Interviewer: What is the target, and where does the binder sit?

Designer: It is a small CPxCG-related zinc finger protein from Halobacteriales, possibly just one domain. A helical minibinder of 83 residues lies across a mostly helical site that mixes leucines and alanines with charged and polar side chains. All structures and binding outcomes here are computed, not measured.

Interviewer: The target sequence is MRCPVCNAAVVPFDVPEEYRGHLPAETEHAGLCSRCLRLHPADEGDGDFEQLGEEFPQDPDVAVPMAIAIGLLDSLALNRQNIEELLDVVIEAGVDPILTVDRLQTQGSTDPAVDLNRRMEQLQQLINANSEEEAA

The starting binder is SPAKQIKNLKEDYELYVKNGGKKLVSVLLDTILDDFGKSSPDIRDKALEAKKVLKKITEEELEEKMAGVMEELFEKIRKKLNQ

This is the structural model for those sequences.
């Protein structure tokens, strides 16, 4: 599969039912472009997450929510709640999403559609404001 | 869905005003500019207008003085999402 925007290879994956509501199209399959990191609907989900780098999570239980969250960063203001839920899964699995995003953005093979590190910083600021209601 | 996205955005804005004041509203406006600024000149222009208003007002004036421009901004976003 090729990215309809930048024509780079797209990494397709199966979307578990629990994450389909987090996607714009709610499809059974999605794909993350290996260069611009845009998220697209896909016909099948047999891709190889190694195409996003050896340091990207390879376990689909972690890689899929991480990939969806990355794709949603181009519309952060609209998807803040969904991105937070996906990244909570990644964090619970023991993977640092800030470090994962930084590695991906600094790889020579990527040309992200958005400044992912900036988007992660914005996300953290917006999360902290909403979490002030969680008193001990 | 576009309706749910706008609802969530408006709910988040209300919390940012209550909990974070001008600083968080500024972060939200920068985030909207990053989301839409290149693809939607009308959203870009309205968000920049909102930033100018934000710079001129006090924290006590925030909710009252920003309400109009933010509602106009959210309406432009809603229309974009429904295209």
């Amino acid at each position: 599969m090729r990215c309809p925007v930048c024509n780079a290879a797209v990494v397709p994956f199966d979307v578990p039912e629990e994450y389909r509501g987090h996607l714009p199209a709610e499809t059974e399959h999605a794909g993350l472009c290996s260069r611009c990191l845009r998220l697209h609907p896909a016909d099948e989900g047999d891709g190889d997450f190694e195409q996003l780098g050896e340091e990207f999570p390879q376990d689909p239980d972690v890689a899929v929510p991480m990939a969806i969250a990355i794709g949603l960063l181009d519309s952060l203001a609209l998807n803040r709640q969904n991105i937070e839920e996906l990244l909570d899964v990644v964090i619970e699995a023991g993977v640092d999403p800030i470090l994962t995003v930084d590695r991906l953005q600094t790889q020579g093979s990527t040309d992200p559609a958005v400044d992912l590190n900036r988007r992660m910083e914005q996300l953290q600021q917006l999360i902290n404001a909403n979490s002030e209601e969680e008193a001990a | 869905s576009p309706a749910k996205q706008i609802k969530n955005l408006k709910e988040d804005y209300e919390l940012y005003v209550k909990n974070g004041g001008k600083k968080l509203v500024s972060v939200l406006l920068d985030t909207i500019l990053d989301d839409f600024g290149k693809s939607s000149p009308d959203i870009r222009d309205k968000a920049l207008e909102a930033k100018k208003v934000l710079k001129k007002i006090t924290e006590e004036e925030l909710e009252e003085k920003m309400a109009g421009v933010m509602e106009e901004l959210f309406e432009k976003i809603r229309k974009k999402l429904n295209q």

Each variant is compared with the parent, the best design so far. What happens with tryptophan in place of the binder's Lys23 and leucine in place of Ile32?

Designer: Predicted binding is essentially unchanged, so the parent stays. Both helix 2 residues originally just graze the target. Trp23 now rests on target Gln125 and Leu32 on target Ala77, but this closer packing brings no evident gain.

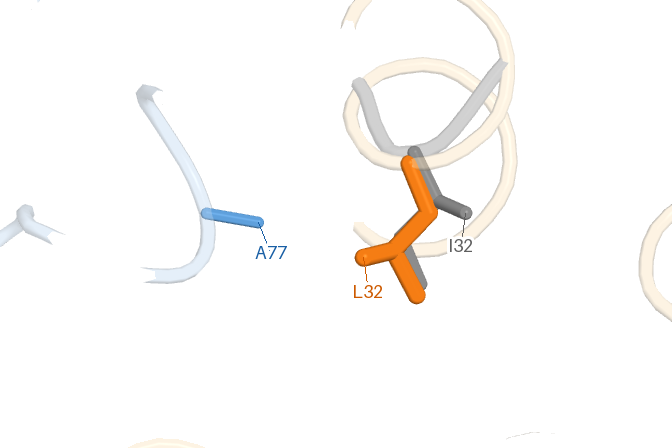
Leucine in place of Ile32 beside Ala77, with the old side chain gray, the new one orange and target residues blue. Throughout, dashed lines are the polar contacts of just the one model drawn; the text goes by what most predictions agree on, which may be fewer bonds.

Interviewer: And tyrosine in place of Leu9, with leucine in place of Phe36?

Designer: That ranks far worse. On helix 1, Tyr9 still packs against target Ala77 and Leu78, as leucine does. On helix 2, however, Leu36 loses the phenylalanine's contact with Leu78. Uncovering that hydrophobic side chain may be costly, though tyrosine's bulk could also contribute.

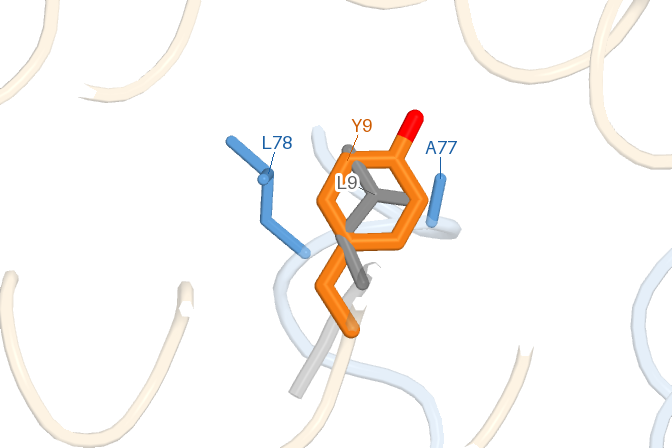
Tyrosine in place of Leu9, with target Ala77 and Leu78.

Interviewer: What about lysine in place of both Leu9 and Leu81, and glutamate in place of Asp12?

Designer: Predicted binding is greatly reduced. Glu12 keeps the salt bridge to target Arg80. Lys9 still touches target Leu78 and hydrogen-bonds to the backbone there, while Lys81, on helix 4, largely gives up its packing on Leu78. I suspect charged side chains make poor substitutes around this leucine.

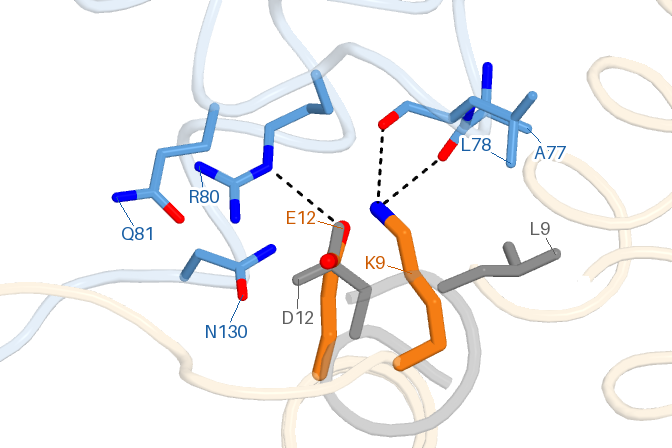
Lysine in place of Leu9 and glutamate in place of Asp12, with target Ala77, Leu78 and Arg80.

Interviewer: How does phenylalanine in place of Leu28 fare, with asparagine in place of Asp35?

Designer: The modelled interface deteriorates sharply. Position 28 is marginal either way, brushing target Ala77 before and Leu126 after. Asp35, on helix 2, packs on target Ser75, hydrogen-bonds to the backbone of Leu76 and Ala77, and forms a salt bridge with Arg119. Neutral asparagine keeps the backbone bonds but loses the bridge, suggesting that the charge matters.

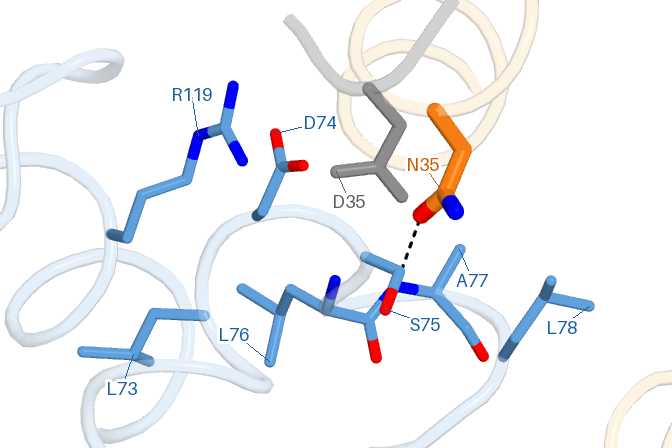
Asparagine in place of Asp35, with target Ser75, Leu76, Ala77 and Arg119.

Interviewer: Suppose we combine tyrosine in place of Leu15, asparagine in place of Asp35 and leucine in place of Ile77?

Designer: It ranks far below the parent. Tyr15 turns a glancing contact into packing and a backbone hydrogen bond with target Asn130, while the binder's Leu77 loses a faint touch on target Leu78. Asn35 now lacks both the backbone bonds and the salt bridge, plausibly the main loss.

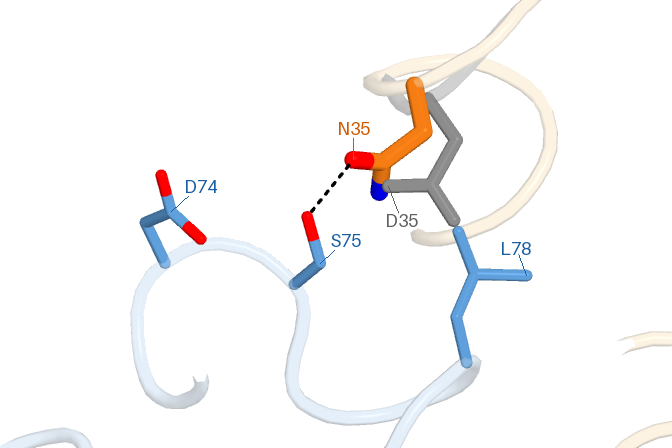
Asparagine in place of Asp35 near target Asp74, Ser75 and Leu78, with the old binder laid onto the new pose.

Interviewer: What of glutamine in place of Asp12, tyrosine in place of Leu24 and tryptophan in place of Asp35?

Designer: This ranks far worse, and its placement is too uncertain to read contacts from. It removes the charges that pair with target Arg80 and Arg119, and enlarges a helix 2 residue that packs on target Leu126 and Ala129. Any of these could be responsible.

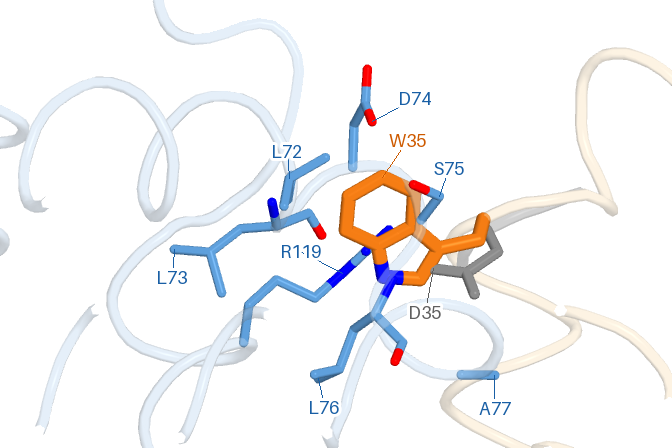
Tryptophan in place of Asp35 near target Ser75, Leu76, Ala77 and Arg119, with the variant laid onto the parent's pose.

Interviewer: And lysine in place of Leu9, with alanine in place of Leu24?

Designer: Predicted binding falls steeply. Lys9 retains packing on target Ala77 and Leu78 and adds a backbone hydrogen bond, but brings charge to a nonpolar patch. Ala24 loses target Leu126 and hardly reaches Ala129. Both mutations may weaken hydrophobic packing.

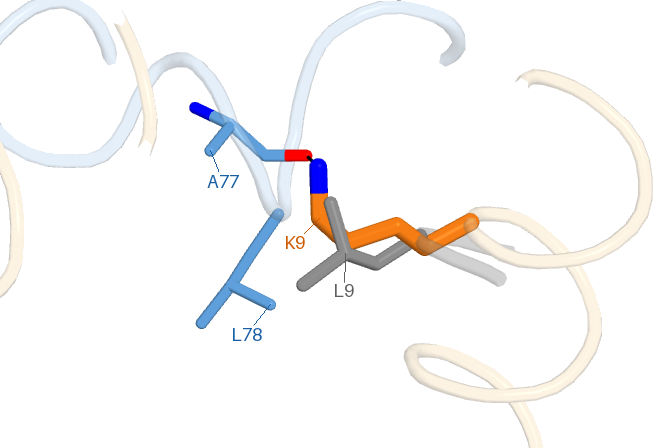
Lysine in place of Leu9, with target Ala77 and Leu78.

Interviewer: How about serine in place of Asn19, tyrosine in place of Lys23 and glutamine in place of Asp35?

Designer: The variant ranks worse. Ser19 trades a hydrogen bond to the backbone of target Ala129 for contact with Glu133, and Tyr23 gains one to target Gln125. Gln35 still bonds to the target's backbone at Ala77, but loses Leu76 and Arg119. The new bond apparently cannot offset these losses.

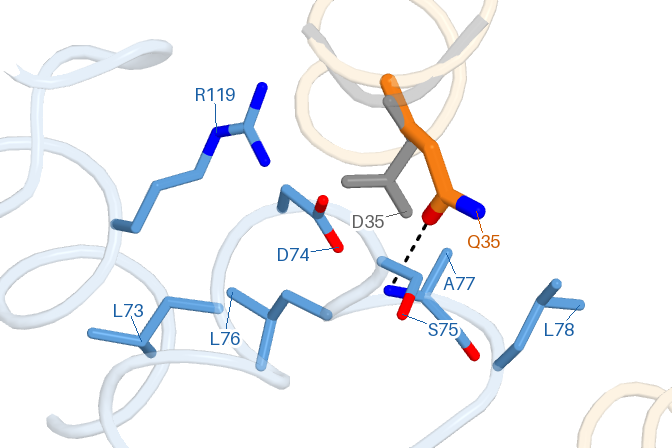
Glutamine in place of Asp35, with target Ser75, Leu76, Ala77 and Arg119.

Interviewer: What does phenylalanine in place of Leu28 do alongside serine in place of Thr31?

Designer: Predicted binding holds about level, and the parent is kept. Phe28 again only skims target Leu126. Ser31, lacking threonine's methyl group, loosens its packing on target Leu76 and Ala77, while the binder's Asp35 gains packing on both. Since Phe28 is tolerated here, its earlier pairing with Asn35 probably suffers from the asparagine.

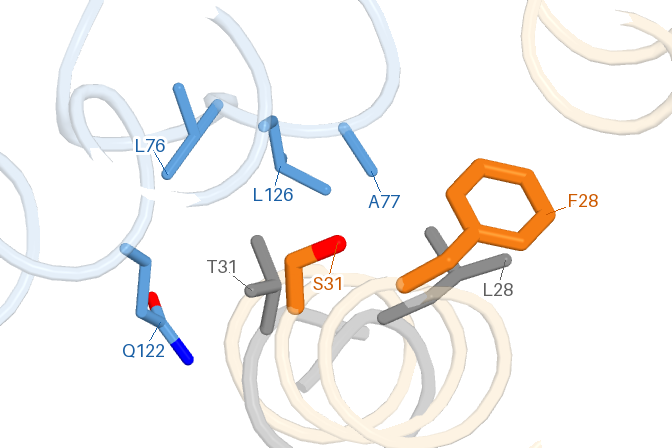
Serine in place of Thr31 and phenylalanine in place of Leu28, with target Leu76, Ala77, Gln122 and Leu126.

Interviewer: And methionine in place of Leu15, with glycine in place of Lys56?

Designer: Predicted binding is improved, and this becomes the parent. On helix 1, Leu15 only grazes target Asn130 and Glu133, whereas the longer, flexible methionine settles against Asn130. Position 56, on helix 3, has no steady contact before or after. The new packing may help, but the mutations are not separated. The gain comes despite the binder's Asp34 losing its salt bridge to target Arg119.

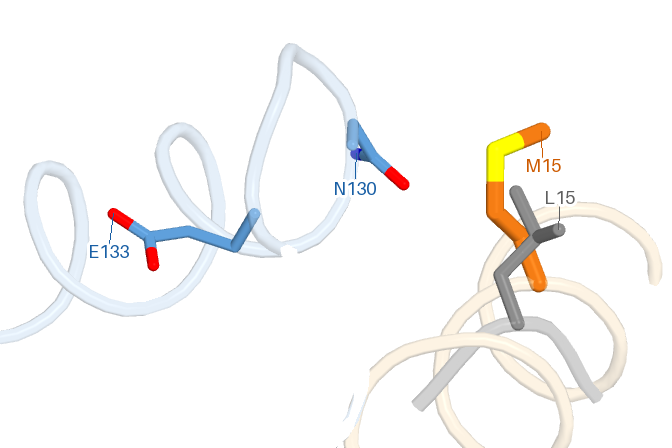
Methionine in place of Leu15, with target Asn130 and Glu133.

Interviewer: From there, what about glutamate in place of Asp12 and asparagine in place of Asp35?

Designer: The modelled interface deteriorates badly. Glu12 still pairs with target Arg80 but drops the parent's hydrogen bond to Gln81. Asn35 has only a hydrogen bond to target Arg119 instead of a salt bridge, and loses the backbone bonds. The binder's Leu9 also leaves target Ala77 and Leu78. These conservative mutations seem to disturb a precise fit.

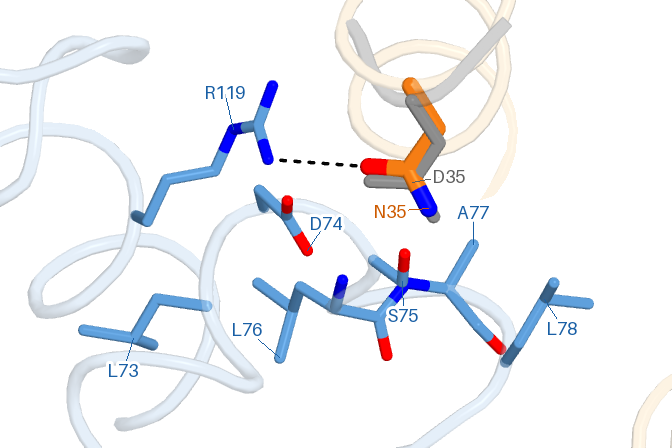
Asparagine in place of Asp35, with target Ser75, Leu76, Ala77 and Arg119.

Interviewer: Now serine in place of both Tyr16 and Asp35, with methionine in place of Leu24?

Designer: Predicted binding is reduced. Ser16 loses the ring's packing on target Leu126, while Met24 keeps leucine's contacts and adds target Gln125. Ser35 preserves the backbone bonds but not the bridge to target Arg119. Either serine could account for the decline.

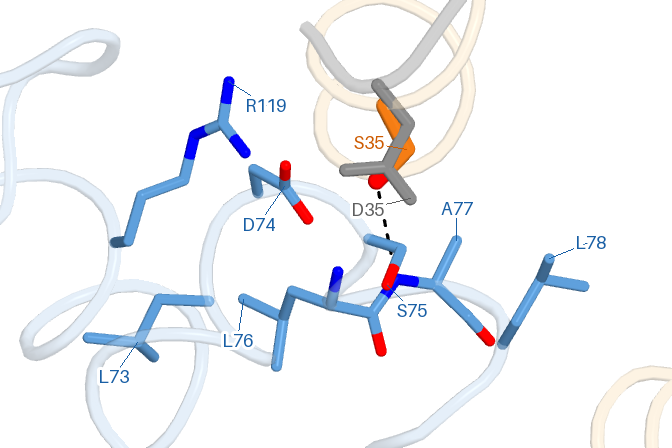
Serine in place of Asp35, with target Ser75, Leu76, Ala77 and Arg119.

Interviewer: What comes of lysine in place of Glu14, arginine in place of Met15 and phenylalanine in place of Leu28?

Designer: It ranks about the same, so the parent stands. Position 14 has no steady contact, and Phe28 remains peripheral. Arg15 gives up packing on target Asn130 and puts its positive charge near Arg80. That looks unfavorable, so the contacts don't explain the tie, and methionine appears not to be essential.

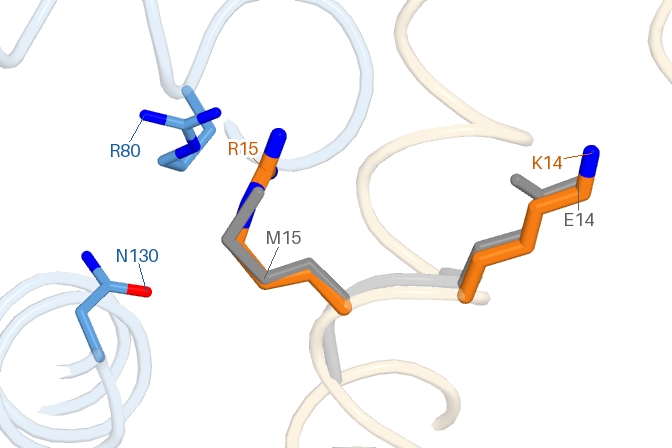
Arginine in place of Met15 and lysine in place of Glu14, with target Arg80 and Asn130.

Interviewer: And serine in place of Thr31, glutamate in place of Lys38 and threonine in place of Ser39?

Designer: This one ranks worse. Ser31 again slackens the packing on target Leu76 and Ala77, and the binder's Leu9 loses target Leu78. Positions 38 and 39 make no steady contact in either form. Because Ser31 is tolerated alongside Phe28, the cause is unclear.

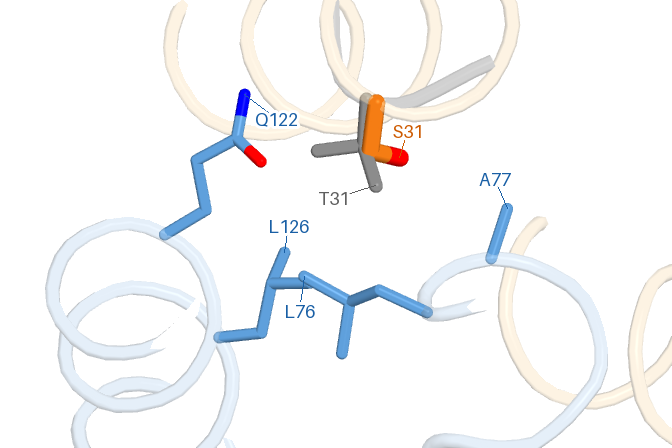
Serine in place of Thr31, with target Leu76, Ala77, Gln122 and Leu126.

Interviewer: How about tryptophan in place of Lys4, proline in place of Asp30 and lysine in place of Phe36?

Designer: It ranks far worse, with no reliable binding arrangement predicted. In the parent, Lys4 and Asp30 merely brush target Gly21 and Gln122, respectively. Proline may distort helix 2, and lysine replaces a ring that covers target Leu78, but neither explanation can be confirmed.

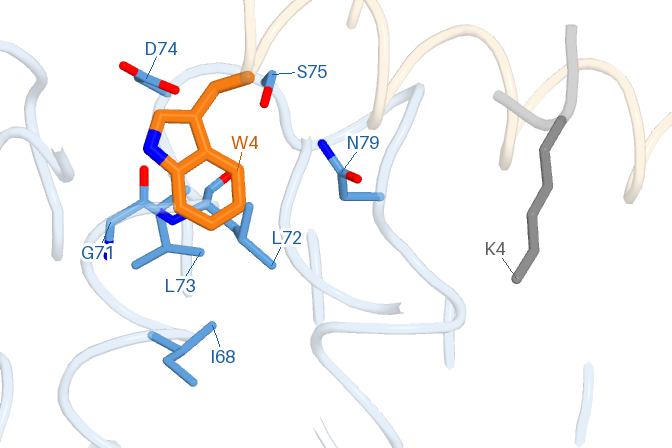
Tryptophan in place of Lys4 near target Leu72, Asp74 and Asn79, with the variant laid onto the parent's pose.

Interviewer: What about serine in place of Asp12 and threonine in place of Ile77?

Designer: Predicted binding is much reduced. Ser12 offers target Arg80 only a hydrogen bond instead of a salt bridge, and loses target Gln81. The binder's Thr77, like isoleucine, scarcely meets target Leu78. The missing charge is a likely cause, though a more polar helix 4 could also matter.

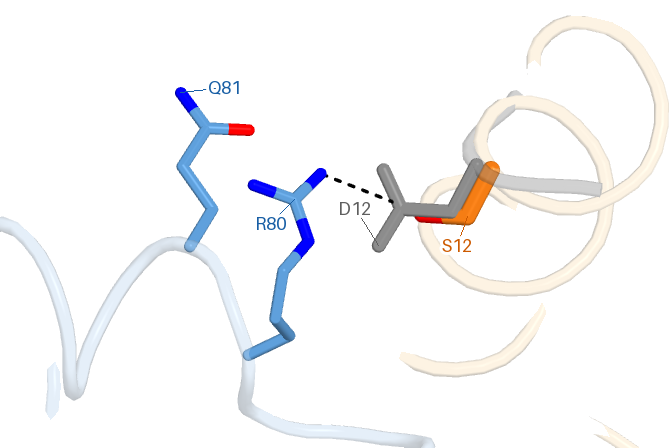
Serine in place of Asp12, with target Arg80 and Gln81.

Interviewer: And serine in place of Gln5, valine in place of Leu24 and lysine in place of Pro41?

Designer: The modelled interface improves, and all three are carried forward. Ser5, on helix 1, keeps contact with target Leu78. The shorter Val24 holds target Ala129 but releases Leu126, while the binder's Val27 gains packing on target Gln122. Position 41 has no steady contact either way, although replacing proline might affect helix 3. The contacts don't single out a cause.

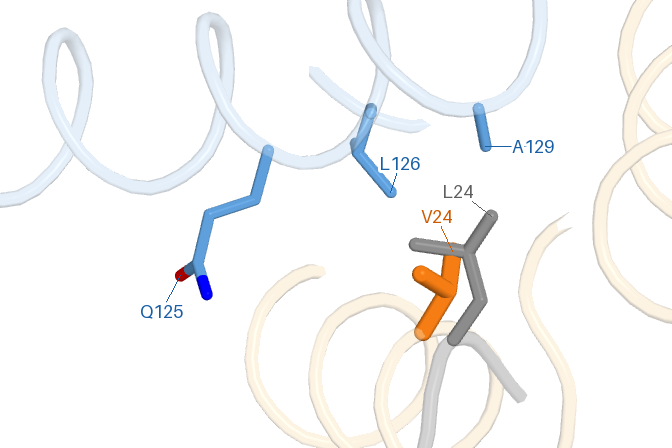
Valine in place of Leu24, with target Gln125, Leu126 and Ala129.

Interviewer: Which design is best overall?

Designer: That one, which ranks better than the start and has a confidently predicted interface. It carries Ser5, Met15, Val24, Lys41 and Gly56. In its model, Met15 packs on target Glu133, which also forms a salt bridge with the binder's Lys18.

Its sequence is SPAKSIKNLKEDYEMYVKNGGKKVVSVLLDTILDDFGKSSKDIRDKALEAKKVLKGITEEELEEKMAGVMEELFEKIRKKLNQ

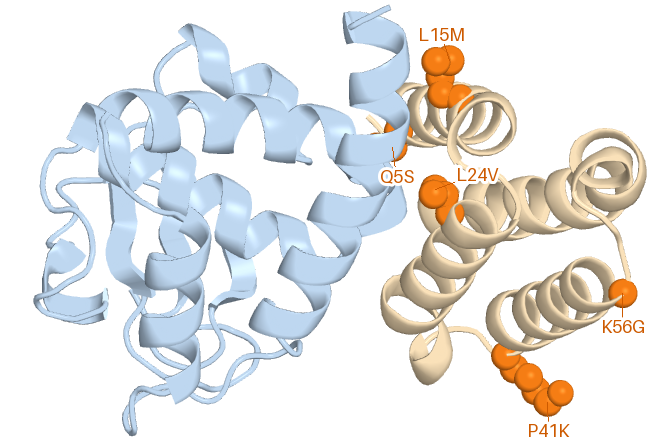
The final complex, with the target pale blue, the binder pale orange and side chains that differ from the start as orange spheres.

Interviewer: So what does this target want from a binder?

Designer: The predictions favor aspartate at binder position 35, where a short acidic side chain reaches both target Arg119 and the backbone of Leu76 and Ala77. They also favor Asp12 opposite target Arg80. Every variant replacing either ranks worse, though always with other mutations present. The binder's Asp34 adds a salt bridge to target Arg118.

Around target Leu78, they favor hydrophobic cover from the binder's Leu9, Phe36 and Leu81. Target Leu126 and Ala129 suit packing from the binder's Tyr16, Val27 and a medium-sized aliphatic residue at 24, with Asn19 bonding to the target's backbone. Binder positions 15, 23, 28 and 32 appear more permissive. The modelled results argue against neutralizing the aspartates at 12 and 35, placing lysine around target Leu78, or risking proline within helix 2.